Nanobody variants against a bacterial VOC domain-containing protein

The target was a bacterial VOC domain-containing protein: MKNAINWFEIPATDYERAKKFYNAMLGIEIADMPMPEGQYGMFPYDNDNNGVGGGLVEMEGVKPSAEGITIYLNGGDDLSAPLGRVGAAGGKVIMPKTDIGENGFMAQFLDTEGNRVALHSWN

The starting nanobody, numbered sequentially along its chain, was: QVQLQESGGGLVQPGGSLRLSCAASGFTLSRYFMSWVRQAPGEGREWVSYIMPNIGFTYYARSVKGRFTIARDNVKNTLYLLMDSLKSDDTAVYYCARLMRTGNSEDTFDHWGQGTQVTVSS

Co-folded model of the target and the binder:
Amino acid sequence: MKNAINWFEIPATDYERAKKFYNAMLGIEIADMPMPEGQYGMFPYDNDNNGVGGGLVEMEGVKPSAEGITIYLNGGDDLSAPLGRVGAAGGKVIMPKTDIGENGFMAQFLDTEGNRVALHSWN
Amino acid sequence: QVQLQESGGGLVQPGGSLRLSCAASGFTLSRYFMSWVRQAPGEGREWVSYIMPNIGFTYYARSVKGRFTIARDNVKNTLYLLMDSLKSDDTAVYYCARLMRTGNSEDTFDHWGQGTQVTVSS
């Protein structure tokens, strides 16, 4: 097993609000996917090199939470950049950039939907 | 070079069945979001179905759910649309399309086949 996960999903109660948050915070453009019901957006990832992608999802039965599973998003070269944009994008930093030794750095935030999400970087 | 080639369209009576095929070359089909899209005469494009990369979850437009099945064969690198209980409303050119672009919301799909005509005639 090369990766422990093949796909992740982050729930939203307001898809457009959540999309704006992640686009601004990560400096990305989430791609809207056609859906018969609900809303679905795809985080960018490297299709050709076995990158792991994920979705931003607004659907019945899918609820944001500050409890449970924690997703560690890719913080790029230095998570200080995306973390520094959390507040202005509408979220809240709940664990600042933290040195975790030889494993690099981590941080945690609440997104606009109330999910507790993390970032990791090597610098 | 990325290429998509649809086949299997034709004339069918209401209640009939067809299987559309989309042969892919130049990329690994299972690593991409793949879709069927249709266009009836004088209409805009209507999204029909898609299959997610890797995990292969499938989604359907409400108008076809329960009647159509999207599938892929990773050995043949081919996408299928199995259409049952066809109605006159299903008459359209059916396109196979690949999602490549992320980070640019102007285009969702970056490669399209030439299309195959499905005509449901009473």
């Amino acid at each position: 097993m090369k990766n422990a996960i093949n796909w992740f999903e982050i729930p939203a109660t307001d898809y457009e609000r959540a999309k704006k948050f992640y686009n601004a915070m990560l400096g990305i453009e989430i791609a809207d996917m056609p859906m018969p019901e609900g809303q679905y957006g795809m985080f960018p990832y490297d299709n050709d090199n076995n990158g792991v992608g994920g979705g931003l999802v607004e659907m019945e039965g899918v609820k944001p939470s500050a409890e449970g599973i924690t997703i560690y998003l890719n913080g790029g070269d230095d998570l200080s950049a995306p973390l520094g944009r959390v507040g202005a994008a509408g979220g809240k930093v709940i664990m600042p950039k933290t040195d975790i030794g030889e494993n690099g750095f981590m941080a945690q935030f609440l997104d606009t939907e109330g999910n507790r999400v993390a970032l990791h970087s090597w610098n | 070079q990325v290429q998509l080639q649809e086949s299997g369209g034709g004339l069918v009576q209401p209640g009939g069945s067809l299987r559309l095929s989309c042969a892919a070359s130049g990329f690994t089909l299972s690593r991409y979001f793949m879709s069927w899209v249709r266009q009836a005469p004088g209409e805009g494009r209507e999204w029909v179905s898609y299959i997610m990369p890797n995990i292969g979850f499938t989604y359907y437009a409400r108008s076809v759910k329960g009647r159509f099945t999207i599938a892929r064969d990773n050995v043949k690198n081919t996408l299928y649309l199995l259409m049952d209980s066809l109605k006159s409303d299903d008459t359209a050119v059916y396109y196979c399309a690949r999602l490549m672009r992320t980070g640019n919301s102007e285009d969702t799909f970056d490669h399209w086949g030439q299309g195959t005509q499905v005509t449901v005639s009473s």

Each effect described here rests on the score of a predicted interface, so neither structures nor outcomes were measured.

1. The first mutant combined I55L in CDR2 with N104S in CDR3, and it was inferior by the score. Binder I55 had rested against target W7, while N104 had grazed target E29. The mutant could not be placed reliably on the target, so neither mutation could be singled out. The starting design remained the parent sequence.

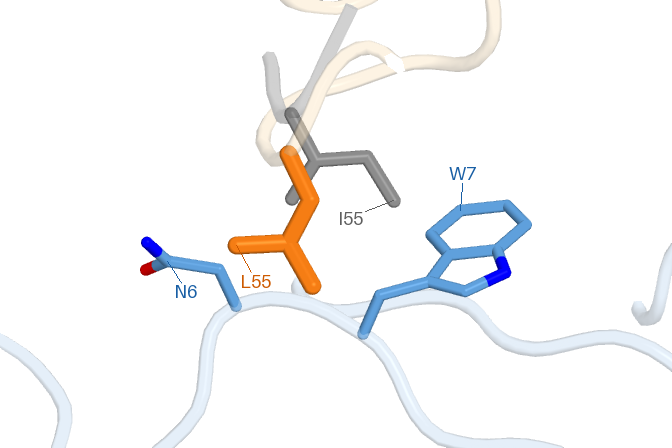
I55L beside target N6 and W7, with the old side chain in gray, the new one in orange and target residues in blue. The close-ups each come from a single predicted structure, whose polar contacts are dashed; some don't hold up in repeat predictions, and the text doesn't count them.

2. With Y50W in CDR2 and T108L in CDR3, the modelled interface improved. Y50 had leaned on target M35 alone, whereas W50 spread across target M33, P34, M35 and Y40 and hydrogen-bonded to the P34 backbone. Binder position 108 only brushed target D32 either way, and binder R62 lost its packing against target E37. The broad indole ring was the likelier contributor, though it was not tested alone. Both mutations entered the parent sequence.

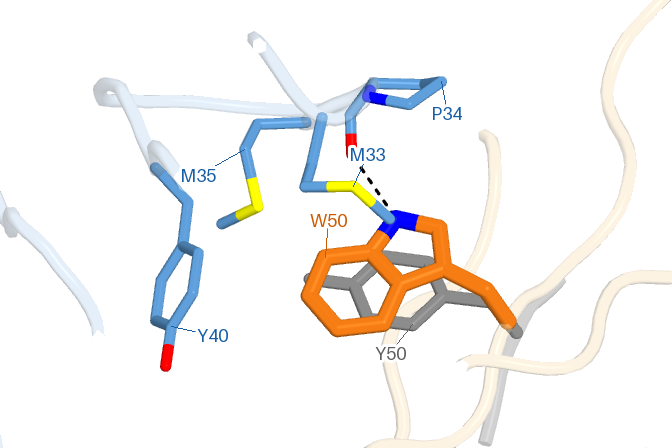
Y50W with target M33, P34, M35 and Y40.

3. R101P, in CDR3, was predicted to be harmless. The arginine had lain against target E29 and A31 and formed a salt bridge with E29, while proline only skimmed target M42. That salt bridge therefore seemed dispensable, but with nothing gained, the parent sequence kept R101.

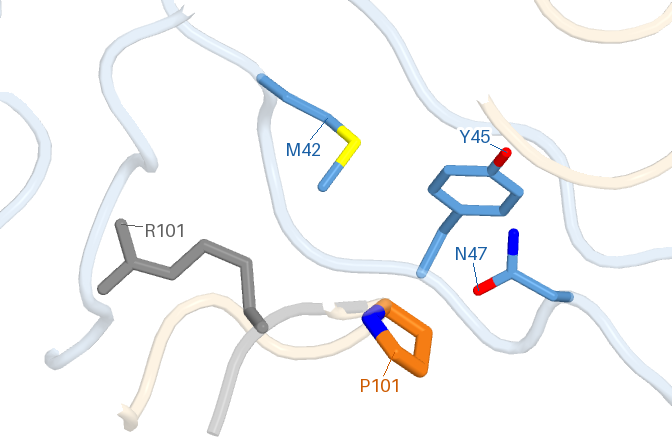
R101P with target M42, Y45 and N47, the old binder laid onto the new pose.

4. The CDR3 pair S105D and L108Y had a negative predicted effect. D105 lost the serine's faint contact with target E29, perhaps through repulsion between like charges. Y108 gained packing against target A31 and D32 and a hydrogen bond to the D32 backbone, but binder W47 lost its packing with target M35, as did binder W50 with target Y40. The local gain may have cost better contacts elsewhere, and neither mutation was kept.

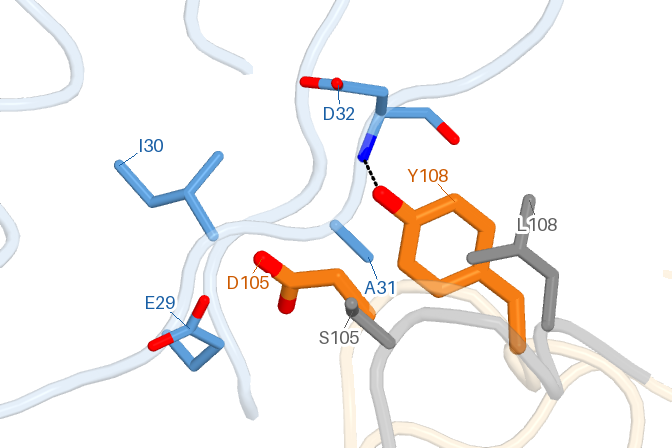
L108Y and S105D near target E29, I30, A31 and D32.

5. The modelled interaction got weaker with I55V and R101L, and the pair was dropped. Valine gave up the isoleucine's light contact with target N6 and W7. L101 exchanged target E29 and A31 for M42, P44, Y45 and N47. Since proline had shed the same salt bridge without penalty, that loss alone was an unlikely explanation.

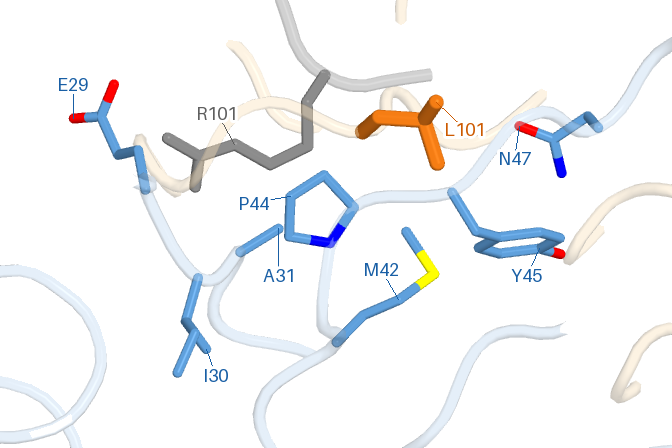
R101L among target E29, I30, A31, M42, P44, Y45 and N47.

6. Y32L with F33E, both in CDR1, was far inferior by the score and gave no trustworthy binding pose. Y32 had packed against target N47 and hydrogen-bonded to D48, and F33 had nestled among target W7, M33, Y40 and M42. A carboxylate would plausibly suit that hydrophobic patch poorly, although the two effects were not separated. The parent sequence stood.

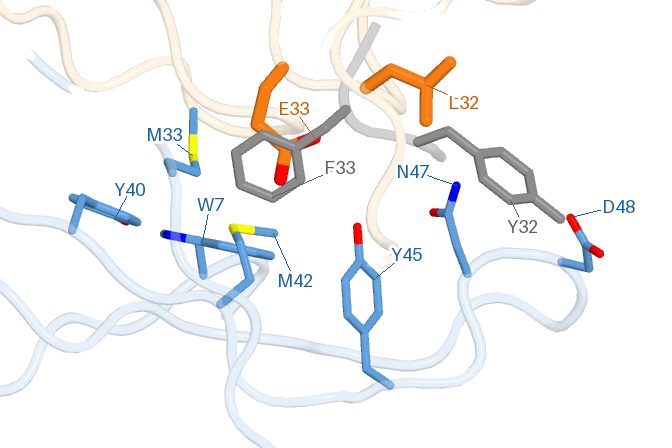
F33E and Y32L with target W7, M33, Y40, M42, Y45, N47 and D48.

7. Y32R alone was predicted to be harmful and was not retained. Arginine still lay against target N47 and replaced the hydrogen bond to D48 with a salt bridge, but binder R31 lost its hydrogen bond to the target D48 backbone. Pairing charges apparently did not make up for removing the ring and disturbing a neighbour.

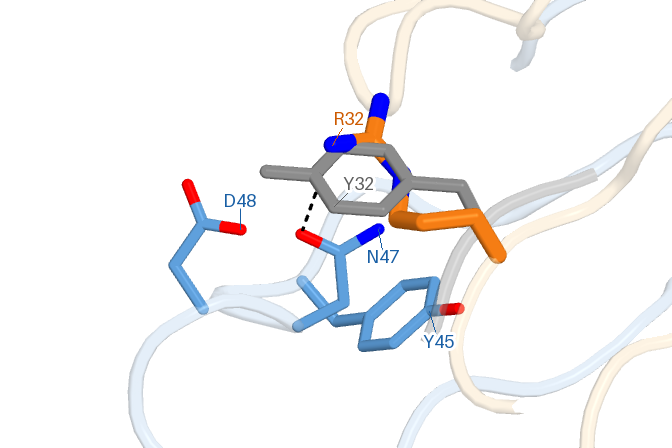
Y32R beside target Y45, N47 and D48.

8. On its own, I55V left the score essentially unchanged. Isoleucine had lightly touched target N6 and W7, and the shorter valine just reached N6. This pointed to R101L, alone or in combination, as the liability in the fifth mutant. I55 stayed.

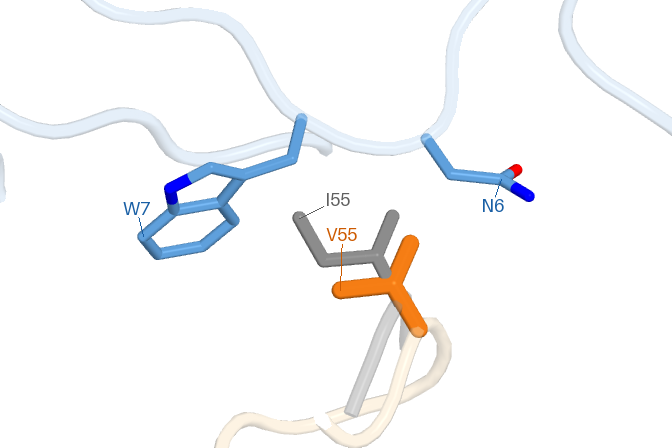
I55V next to target N6 and W7.

9. L99V, in CDR3, made the modelled interaction stronger and joined the parent sequence. Both side chains sat against target M33 and M42, but binder L108 now also reached M33. The smaller, branched valine may have let the loop settle more closely around these methionines.

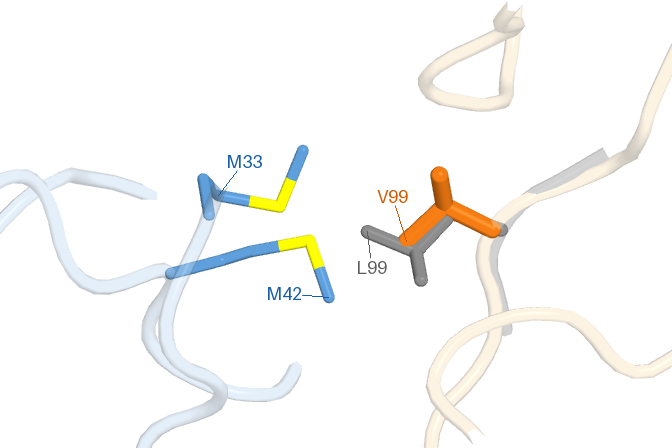
L99V with target M33 and M42.

10. With W50Q, the modelled interface deteriorated sharply. Glutamine preserved the hydrogen bond to the target P34 backbone but none of the packing against M33, P34, M35 and Y40. Binder Y59, R62 and L108 also lost packing with target M59, P36 and M33, respectively, although binder N54 gained a hydrogen bond to the target N6 backbone. The ring's broad surface thus appeared to supply what the hydrogen bond alone could not, and W50 remained.

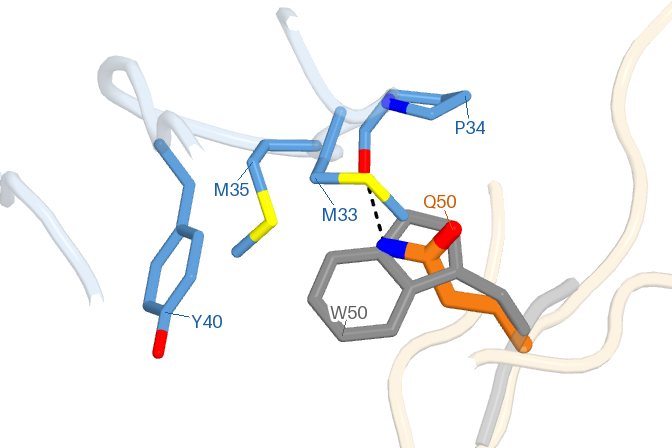
W50Q with target M33, P34, M35 and Y40.

11. The predicted effect of F57K, in CDR2, was positive. Neither residue made lasting contact with the target, so direct contacts did not explain the result. Elsewhere, binder Y32 gained packing against target D48, and binder F33 and M52 against target Y40, suggesting an indirect adjustment of the fit. K57 was carried forward.

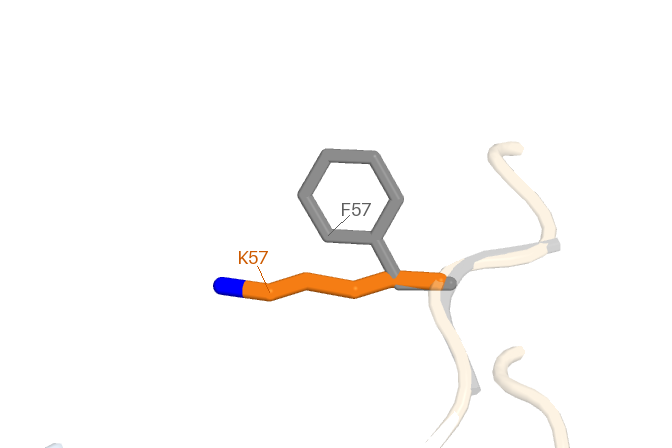
F57K, with no target residue near enough to be drawn.

12. R31N and F33D together were predicted to be very harmful and were discarded. R31 had hydrogen-bonded to target Y45 and N47 through its own backbone, and also to target N50 and the D48 backbone. F33 had occupied the target's W7, M33, Y40 and M42 patch. As in the sixth mutant, an acid at binder position 33 coincided with an unreliable pose, but again a second mutation could have contributed.

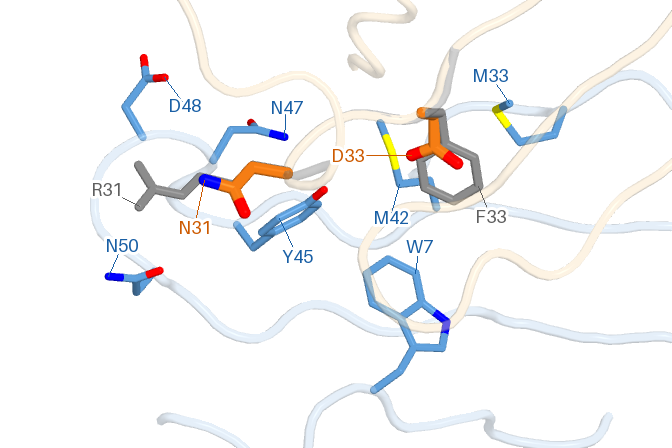
R31N and F33D laid onto the earlier design's pose, with target W7, M33, M42, Y45, N47, D48 and N50.

13. P53A, in CDR2, was about level with the parent sequence by the score and was not adopted. Proline had rested on target W7, whereas alanine only grazed Y45, and binder W50 lost its packing against target P34. Neither lost contact seemed essential.

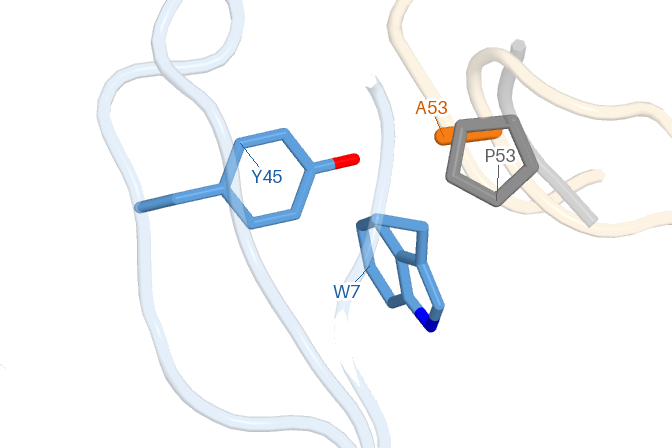
P53A near target W7 and Y45.

14. The neighbouring mutation N54H had a neutral predicted effect. The asparagine's hydrogen bond to the target N6 backbone gave way to a glancing contact with N6, suggesting that the bond contributed little. The parent sequence kept N54.

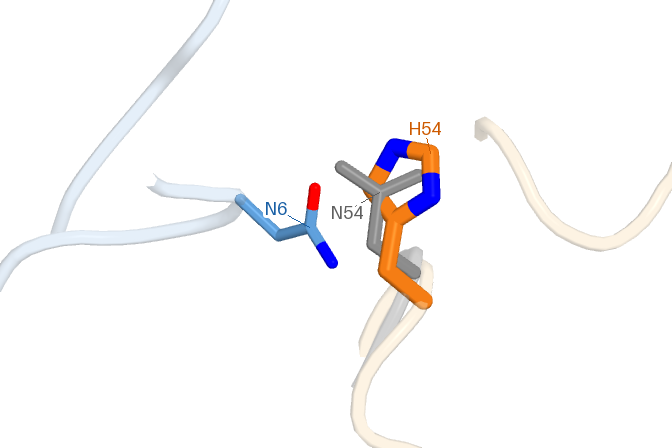
N54H beside target N6.

15. Combining I55V with the CDR3 mutation T102E left the modelled interaction about as strong as before. Packing on target W7 faded to light contact between V55 and target N6 and W7. E102 just reached target P44, where threonine had had no stable partner. Both positions appeared peripheral, and neither mutation was kept.

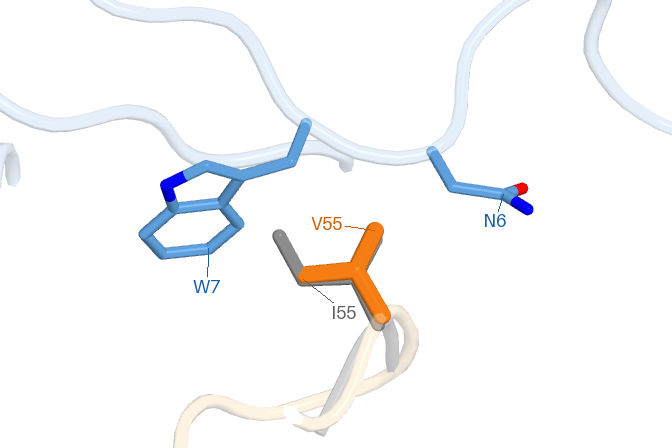
I55V with target N6 and W7.

The best design overall was the eleventh mutant, carrying Y50W, F57K, L99V and T108L. It was far superior to the start by the score, and its interface was predicted with moderate confidence.

Its sequence was: QVQLQESGGGLVQPGGSLRLSCAASGFTLSRYFMSWVRQAPGEGREWVSWIMPNIGKTYYARSVKGRFTIARDNVKNTLYLLMDSLKSDDTAVYYCARVMRTGNSEDLFDHWGQGTQVTVSS

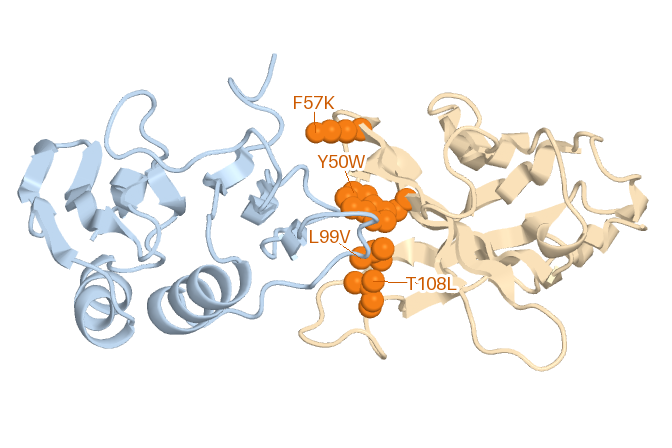
The final complex, with the target in pale blue, the binder in pale orange and side chains that differ from the start as orange spheres.

The predictions favored a binder that covered the target's methionine-rich surface with aromatic and aliphatic side chains. That meant a broad tryptophan at binder position 50 over target M33 to M35 and Y40, a compact valine at 99 against target M33 and M42, and probably phenylalanine at 33. Binder W47, M52, Y59 and L108 extended this packing. On the polar side, the predictions favored tyrosine at 32 against target N47 and D48, accompanied by the hydrogen bonds of binder R31, while binder R62 paired with target E37. Lysine was preferred to phenylalanine at 57, outside direct contact, and positions 53 to 55 tolerated the single changes tried.

The predictions argued against glutamine at 50, arginine at 32 and probably leucine at 101. Acids at 33 and the S105D and L108Y combination also looked best avoided, although that evidence came only from paired mutations.